Side chain replacements in a minibinder for a Clostridium tetraphosphatase

The surface this binder covered on the symmetrical bis(5'-nucleosyl)-tetraphosphatase from Clostridium was a patchwork of helices and loops. Lysines and arginines lay among aspartates, exposed backbone and hydrophobic side chains. The binder was a 63-residue protein with three helices.

The target sequence: MLSIEEMNLYLKSNLLEKRYMHTLGVADTAKRLAKLNGVSEKKAEIAGLAHDVAKNLSIDKMREMMKENNVIISEIEEKNMNLWHSIVAPIEAKDKLGIDDDEILDAIRWHTTGKEDMSTLTKIIYIADMIEPGRNFDGVDEIRRTTFNNLDKGVYFGLTSSIKILLARNLLIDENTIKARNYFLFNPEFKL

The starting binder: NENAKAYAQVQSPADQQDAMFDAIAILKGEYKYDGDSTEEQKERMKEIAEYVYNDFKEWLASQ

Structure prediction before any mutation:
């Protein structure tokens, strides 16, 4: 596995400057959330740095990677190419960054849609990507405030915000986002 | 282009912000392609970026 310094050098040279700055914002946000929620700050930093490792890859390259690695994607994923970088991110993270930690690989795999029963680290990366300081969409400040006060509430509101924009734009909704949101509502200890 | 419609699909408000920034970078010639990208692949990406940009702008105008 590359050191954090080596990962930063790789990412800085391979991502657009704005994408790299976003990645730094995610890593810092994830590290802060990890401290507050009792998980490894180092794992959160690494997962945050690595989450967009495949973001600059062409559509054709990602399709090739999926074929070569026998990755099977859903019908919804076939029609939502903005998910593809997260789908191949575990492959790229292993190959280019030497990341072999399944907890980190799961977090970067699911950082776009979420999934049901996310680990604390996966929840952190999901929401850090949505609320890092460079985000300026309507409602983001309330999601930030909620997340730093209560991670699960923040993630729930992030998932809800995602579904709302998809409905408003009449777009496909990935089933994993719905399952992720419902998972919180099935938990009797989860209170809004 | 078949892929352009799939690329205009987004997942979240943050993803929508990213998709627009990427489309703009491509249209300005500022996008950093994978070193293995051919000129044909770059042109296809430009067509996709045009679709994504116009699709989102039309949505905004309809609000």
């Amino acid at each position: 596995m590359l050191s954090i310094e080596e990962m930063n050098l790789y990412l800085k040279s391979n991502l657009l400057e704005k994408r790299y700055m976003h990645t730094l914002g995610v890593a810092d946000t994830a590290k802060r959330l990890a401290k507050l929620n009792g998980v490894s700050e180092k794992k959160a930093e690494i997962a945050g740095l690595a989450h967009d490792v495949a973001k600059n890859l062409s559509i054709d390259k990602m399709r090739e990677m999926m074929k070569e690695n026998n990755v099977i994607i859903s019908e919804i994923e076939e029609k939502n190419m903005n998910l593809w970088h997260s789908i191949v991110a575990p492959i790229e993270a292993k190959d280019k960054l030497g990341i072999d930690d399944d907890e980190i690989l799961d977090a970067i795999r699911w950082h776009t849609t979420g999934k049901e029963d996310m680990s604390t680290l996966t929840k952190i990366i999901y929401i850090a990507d949505m609320i890092e300081p460079g985000r300026n969409f309507d409602g983001v400040d309330e999601i930030r405030r909620t997340t730093f006060n209560n991670l699960d509430k923040g993630v729930y509101f992030g998932l809800t915000s995602s579904i709302k924009i998809l409905l408003a734009r009449n777009l496909l909704i990935d089933e994993n986002t719905i399952k992720a949101r419902n998972y919180f509502l099935f938990n009797p200890e989860f209170k809004l | 282009n078949e892929n352009a419609k799939a690329y205009a699909q987004v997942q979240s408000p943050a993803d929508q912000q990213d998709a627009m920034f990427d489309a703009i970078a491509i249209l300005k010639g500022e996008y950093k392609y994978d070193g293995d990208s051919t000129e044909e692949q770059k042109e296809r990406m430009k067509e996709i970026a045009e679709y994504v940009y116009n699709d989102f702008k039309e949505w905004l105008a309809s609000q």

Each trial made replacements in the current lead, the best design up to that point. All the structures and binding outcomes here came from prediction, and none was measured.

Trial 1 changed A to M at position 6 and S to N at position 12. The variant's affinity was estimated to be lower than the starting design's. In the first helix, A6 had formed a backbone hydrogen bond with target M81. Methionine kept only the contact with target K79, perhaps for lack of room, while N12 settled against target M130 and S162.

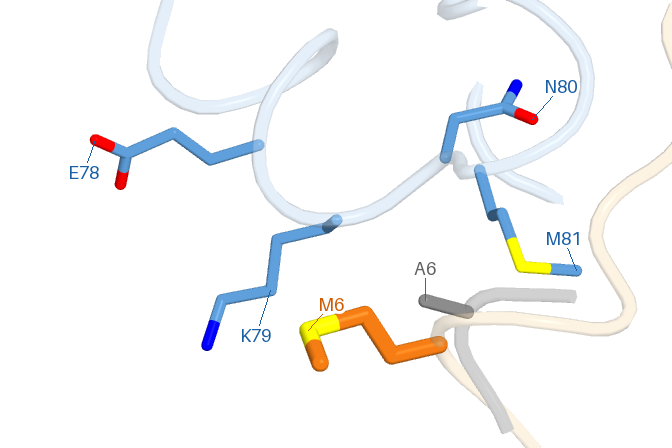
A to M at position 6 beside target K79 and M81, with the old side chain gray, the new one orange and target residues blue. Throughout, dashed lines are the polar contacts of just the one model drawn; the text counts only contacts that most of the models share.

Trial 2 changed Q to R at position 11, Q to M at position 17 and E to R at position 30. Against the current lead, predicted binding was far weaker. R11 gained a salt bridge with target D129, but position 17 lost its hydrogen bonds to the backbone of target G134 and N136, which methionine's side chain cannot donate. Position 30 stayed peripheral.

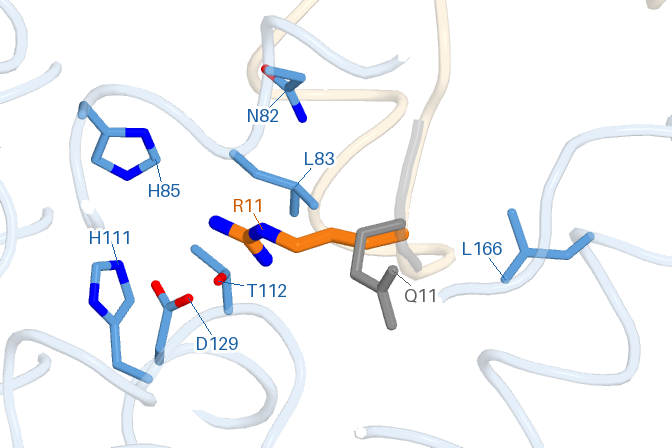
Q to R at position 11, with target L83, T112 and D129.

Trial 3 changed Q to S at position 9 and D to H at position 15. The predicted effect was weaker binding. From the binder's first loop, Q9 had reached target L171 and hydrogen bonded to the backbone of target L172. The shorter serine did neither, and a new bond from H15 to target D129 apparently did not compensate.

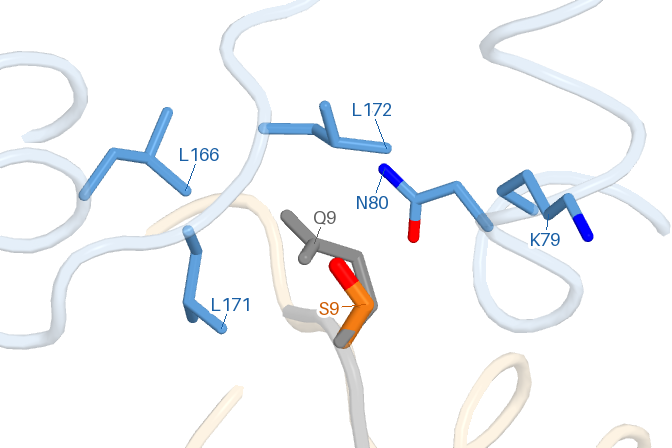
Q to S at position 9, with target N80, L171 and L172.

Trial 4 changed S to Q at position 12 and K to D at position 32. In short, binding was predicted to be worse. Q12 found the backbone of target H111 and T112, but D32 let go of the stretch from target S13 to L16. Unlike lysine, aspartate cannot donate side chain hydrogen bonds to backbone carbonyls.

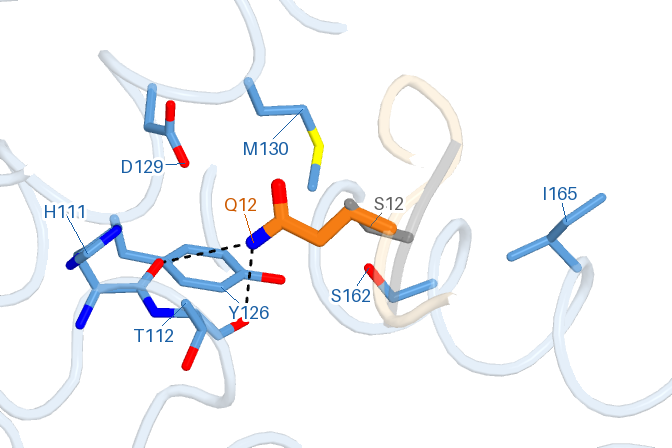
S to Q at position 12, with target H111, T112 and M130.

Trial 5 changed Q to F at position 16 and F to E at position 21. Estimated affinity rose, and the variant became the current lead. In the second helix, F16 traded a hydrogen bond with target R169 for packing against target I165 and R169, while E21 added a salt bridge to target K18. Either replacement could have supplied the gain.

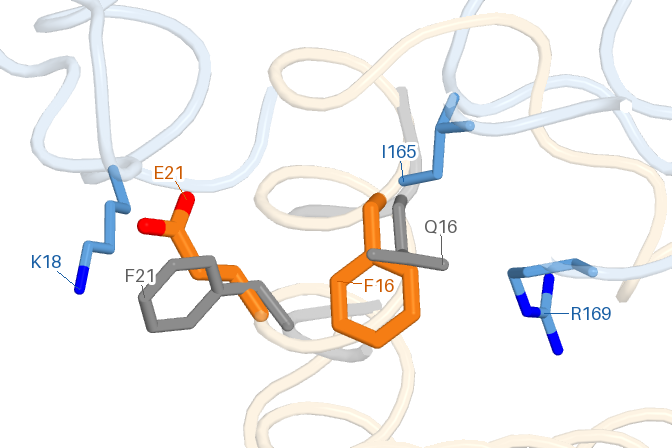
Q to F at position 16 and F to E at position 21, with target K18, I165 and R169.

Trial 6 changed Q to H at position 9 and D to Y at position 22. The variant was predicted to bind far more weakly than the current lead. It could not be placed reliably on the target, so its contacts were unknown. Removing Q9's bond to target L172 and D22's salt bridge with target R19 was a plausible cause.

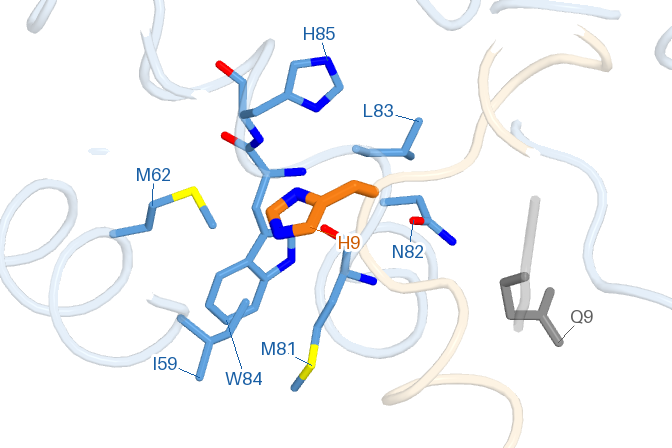
Q to H at position 9, overlaid on the earlier design's pose, with target M81, N82 and L83.

Trial 7 changed P to D at position 13, A to Y at position 14 and F to Y at position 56. The expected effect was weaker binding. A14 had nestled against target M130 and R135. Tyrosine touched more residues but lost the backbone bond to target R135, suggesting crowding. D13 put a charge against hydrophobic target F137 and I165, and position 56 lost contact with target R169.

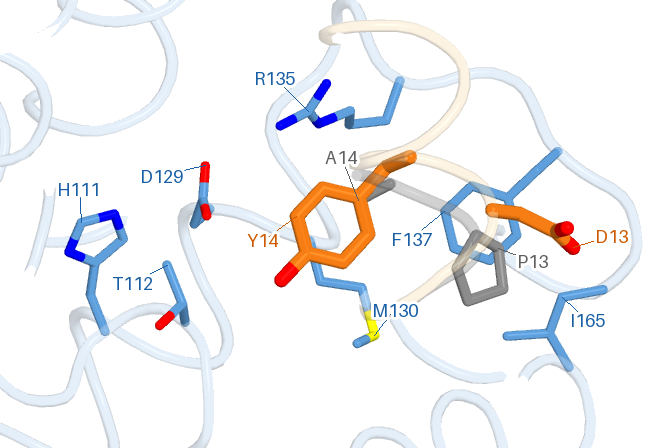
A to Y at position 14 and P to D at position 13, with target M130, R135 and F137.

Trial 8 changed E to A at position 21, Y to I at position 31 and F to W at position 56. The upshot was much worse predicted binding. Alanine could neither reach target K18 nor pair with its charge, and W56 no longer rested on target R169. Position 31 only grazed the target before and after.

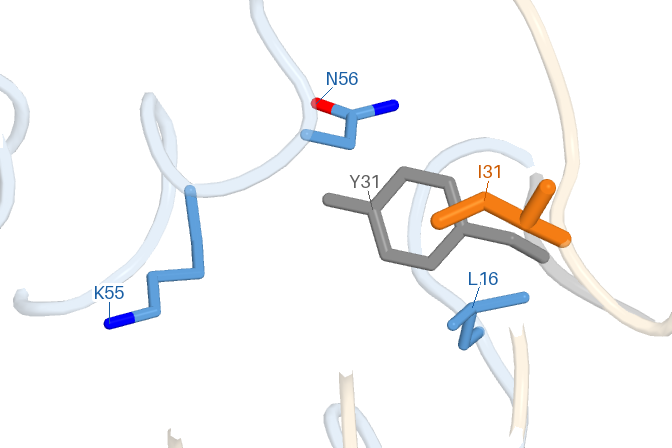
Y to I at position 31, with target L16, K55 and N56.

Trial 9 changed Y to F at position 7, Y to G at position 31 and K to Q at position 32. Estimated affinity was close to that of the current lead, which was kept. F7 still lay against target I59 and M81. Q32 gave up lysine's bonds to the target backbone, so these were either dispensable or offset, perhaps by D18's new salt bridge with target K55.

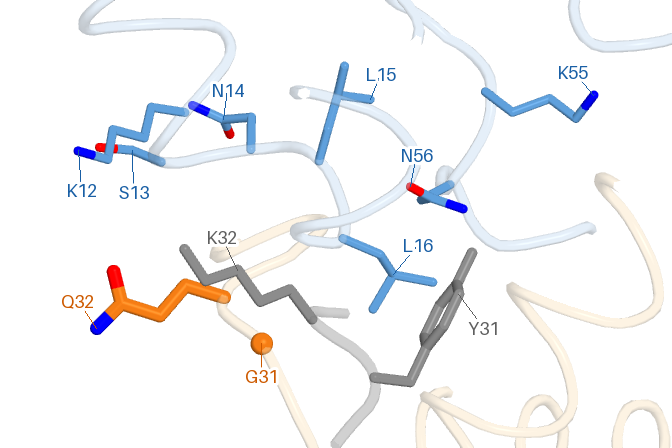
K to Q at position 32 and Y to G at position 31, with target S13, L15 and L16.

Trial 10 changed A to Y at position 6 and Q to H at position 9. Compared with the current lead, modelled binding was far weaker. Positions 3, 6 and 7 all lost target M81, as though the bulky ring had displaced the first helix. H9 contacted target N82 instead of target L171 and L172.

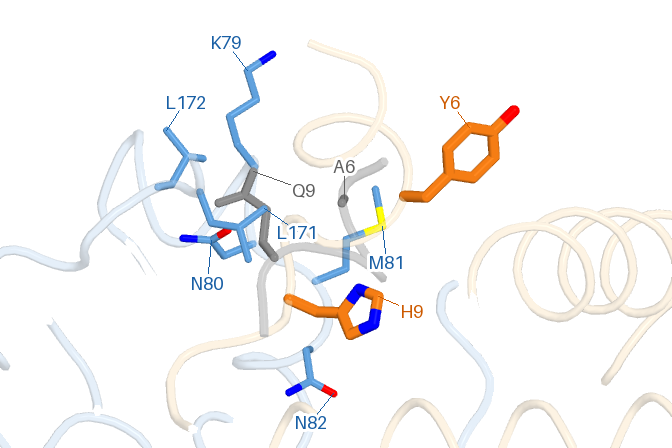
Q to H at position 9 and A to Y at position 6, with target M81, N82 and L172.

Trial 11 changed D to T at both positions 18 and 55. The computed result was weaker binding. T18 replaced salt bridges to target R19 and R135 with hydrogen bonds, and T55 lost the bridge to target R169. Those charge pairs seemed to outweigh any repulsion between D18 and nearby target D52 and D129.

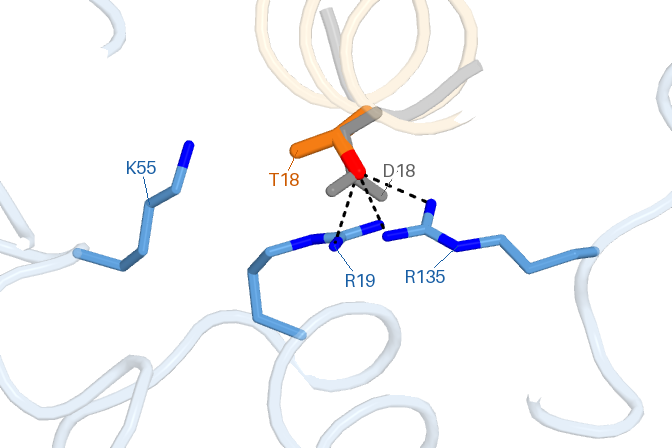
D to T at position 18, with target R19, K55 and R135.

Trial 12 changed Y to Q at position 7 and K to L at position 32. Put briefly, binding was expected to be worse. Q7 kept the same partners, though an amide probably suited hydrophobic target I59 and M81 less than a ring did. L32 touched target L16 and N56 but lacked lysine's hydrogen bonds.

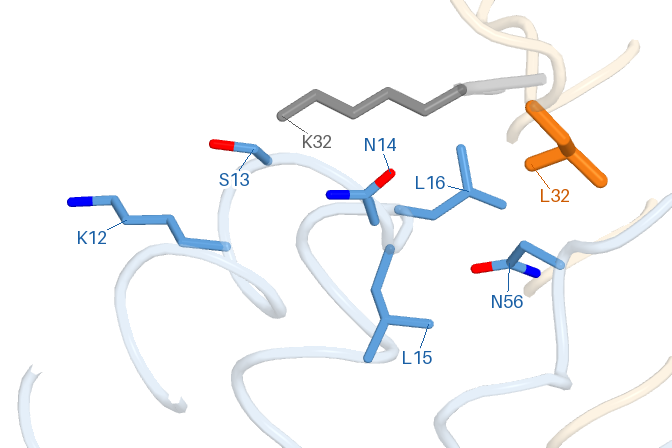
K to L at position 32, with target K12, S13, L16 and N56.

Trial 13 changed Q to E at position 41 and R to E at position 44. Affinity was estimated to be higher, making this the current lead. In the third helix, E41 gained a hydrogen bond to target S58 but sat near the like charge of target D60, and position 44 lost its salt bridge to that aspartate. K32 added a backbone bond with target N56, yet the contacts did not clearly explain the gain.

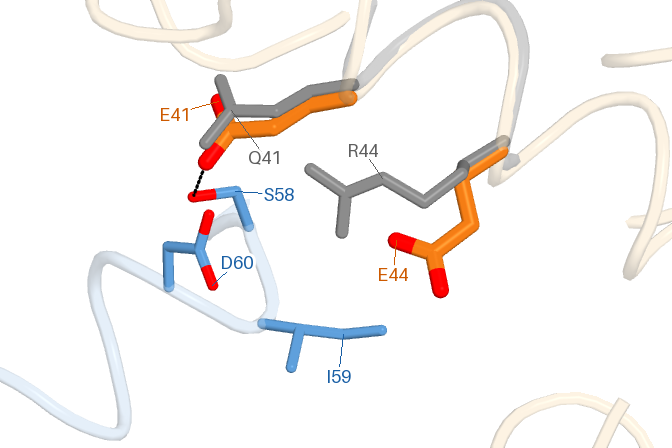
Q to E at position 41 and R to E at position 44, with target S58, I59 and D60.

Trial 14 changed Y to F at position 7, F back to Q at position 16 and F to I at position 56. The variant was predicted to bind tighter than the current lead and took its place. F7 preserved tyrosine's contacts, Q16 regained its hydrogen bond to target R169, and I56 only brushed that arginine. No single replacement could be credited, but position 16 evidently did not need a ring.

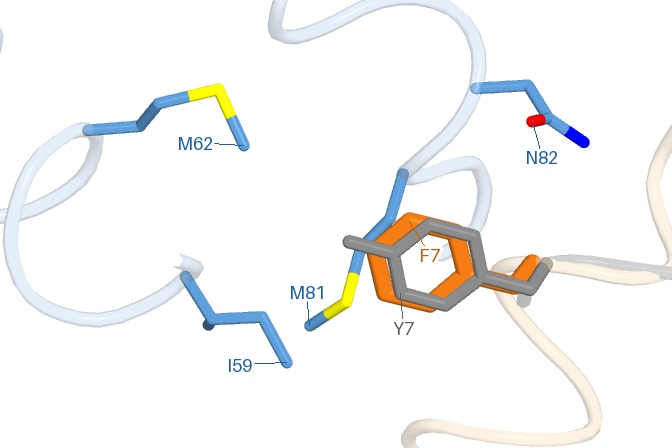
Y to F at position 7, with target I59, M81 and N82.

Trial 15 changed N to T at position 3 and A to S at position 6. Predicted binding became neither stronger nor weaker, and the current lead stayed. T3 kept target M81 but lost target I59. Serine was apparently small enough to fit, hydrogen bonding to the backbone of target K79, N80 and M81.

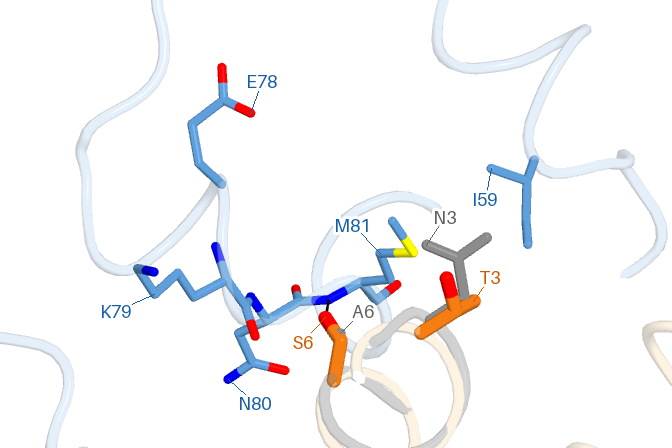
A to S at position 6 and N to T at position 3, with target I59, K79 and M81.

Trial 16 changed Q to S at position 9, S to K at position 12 and D to N at position 22. In short, much worse binding was expected. Neutral N22 lost the salt bridges to target R19 and K55, and S9 fell short of target L171 and L172. K12's new bridge to target D129 did not appear to make up the difference.

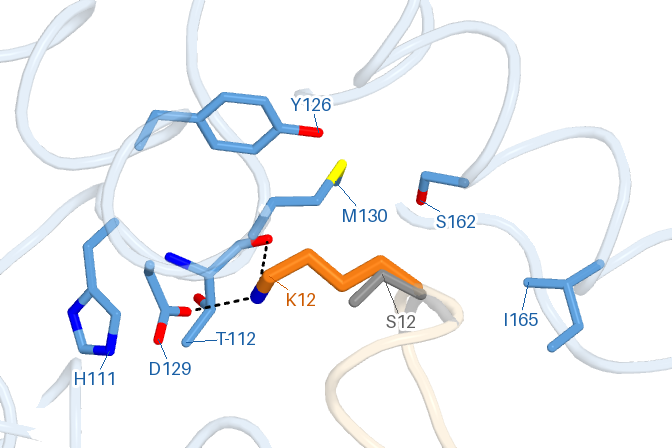
S to K at position 12, with target T112, D129 and M130.

Trial 17 changed A to Q at position 14 and W to V at position 59. Estimated affinity fell below the current lead's. Q14 kept alanine's contacts and added target D129, possibly a tight squeeze. W59 had covered target I165 and R169, whereas the smaller valine reached only the arginine.

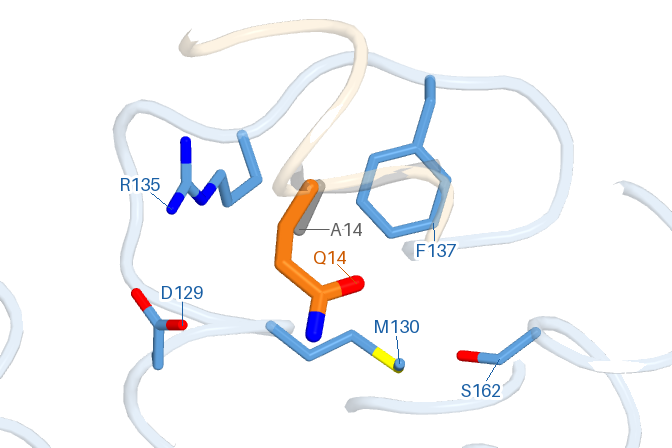
A to Q at position 14, with target D129, M130 and R135.

The best design overall came from trial 14 and was predicted to bind far better than the start. It carried F7, E21, E41, E44 and I56, with position 16 back at glutamine.

Its sequence: NENAKAFAQVQSPADQQDAMEDAIAILKGEYKYDGDSTEEEKEEMKEIAEYVYNDIKEWLASQ

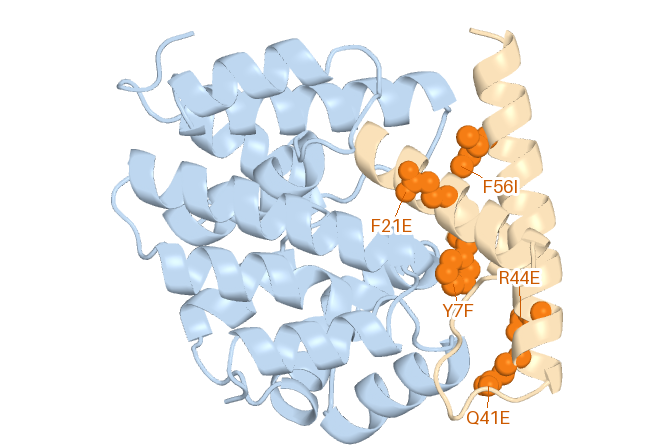
The whole final complex, with the target pale blue, the binder pale orange and side chains that differ from the start shown as orange spheres.

Because replacements always came in groups, the preferences of single positions remained inferences. The predictions favored acidic binder residues facing the target's basic ones: D18 at target R19 and R135, D22 at target R19 and K55, E21 near target K18, and D55 at target R169. They also favored glutamines at positions 9 and 17 to reach exposed target backbone, an aromatic ring at position 7 against target I59 and M81, and P13 and W59 against target I165.

Positions 6 and 14 did best when small, with alanine at both and serine tolerated at 6. The predictions argued against adding bulk there, neutralizing those acids or replacing Q9, and no variant that gained a salt bridge to target D129 came out ahead.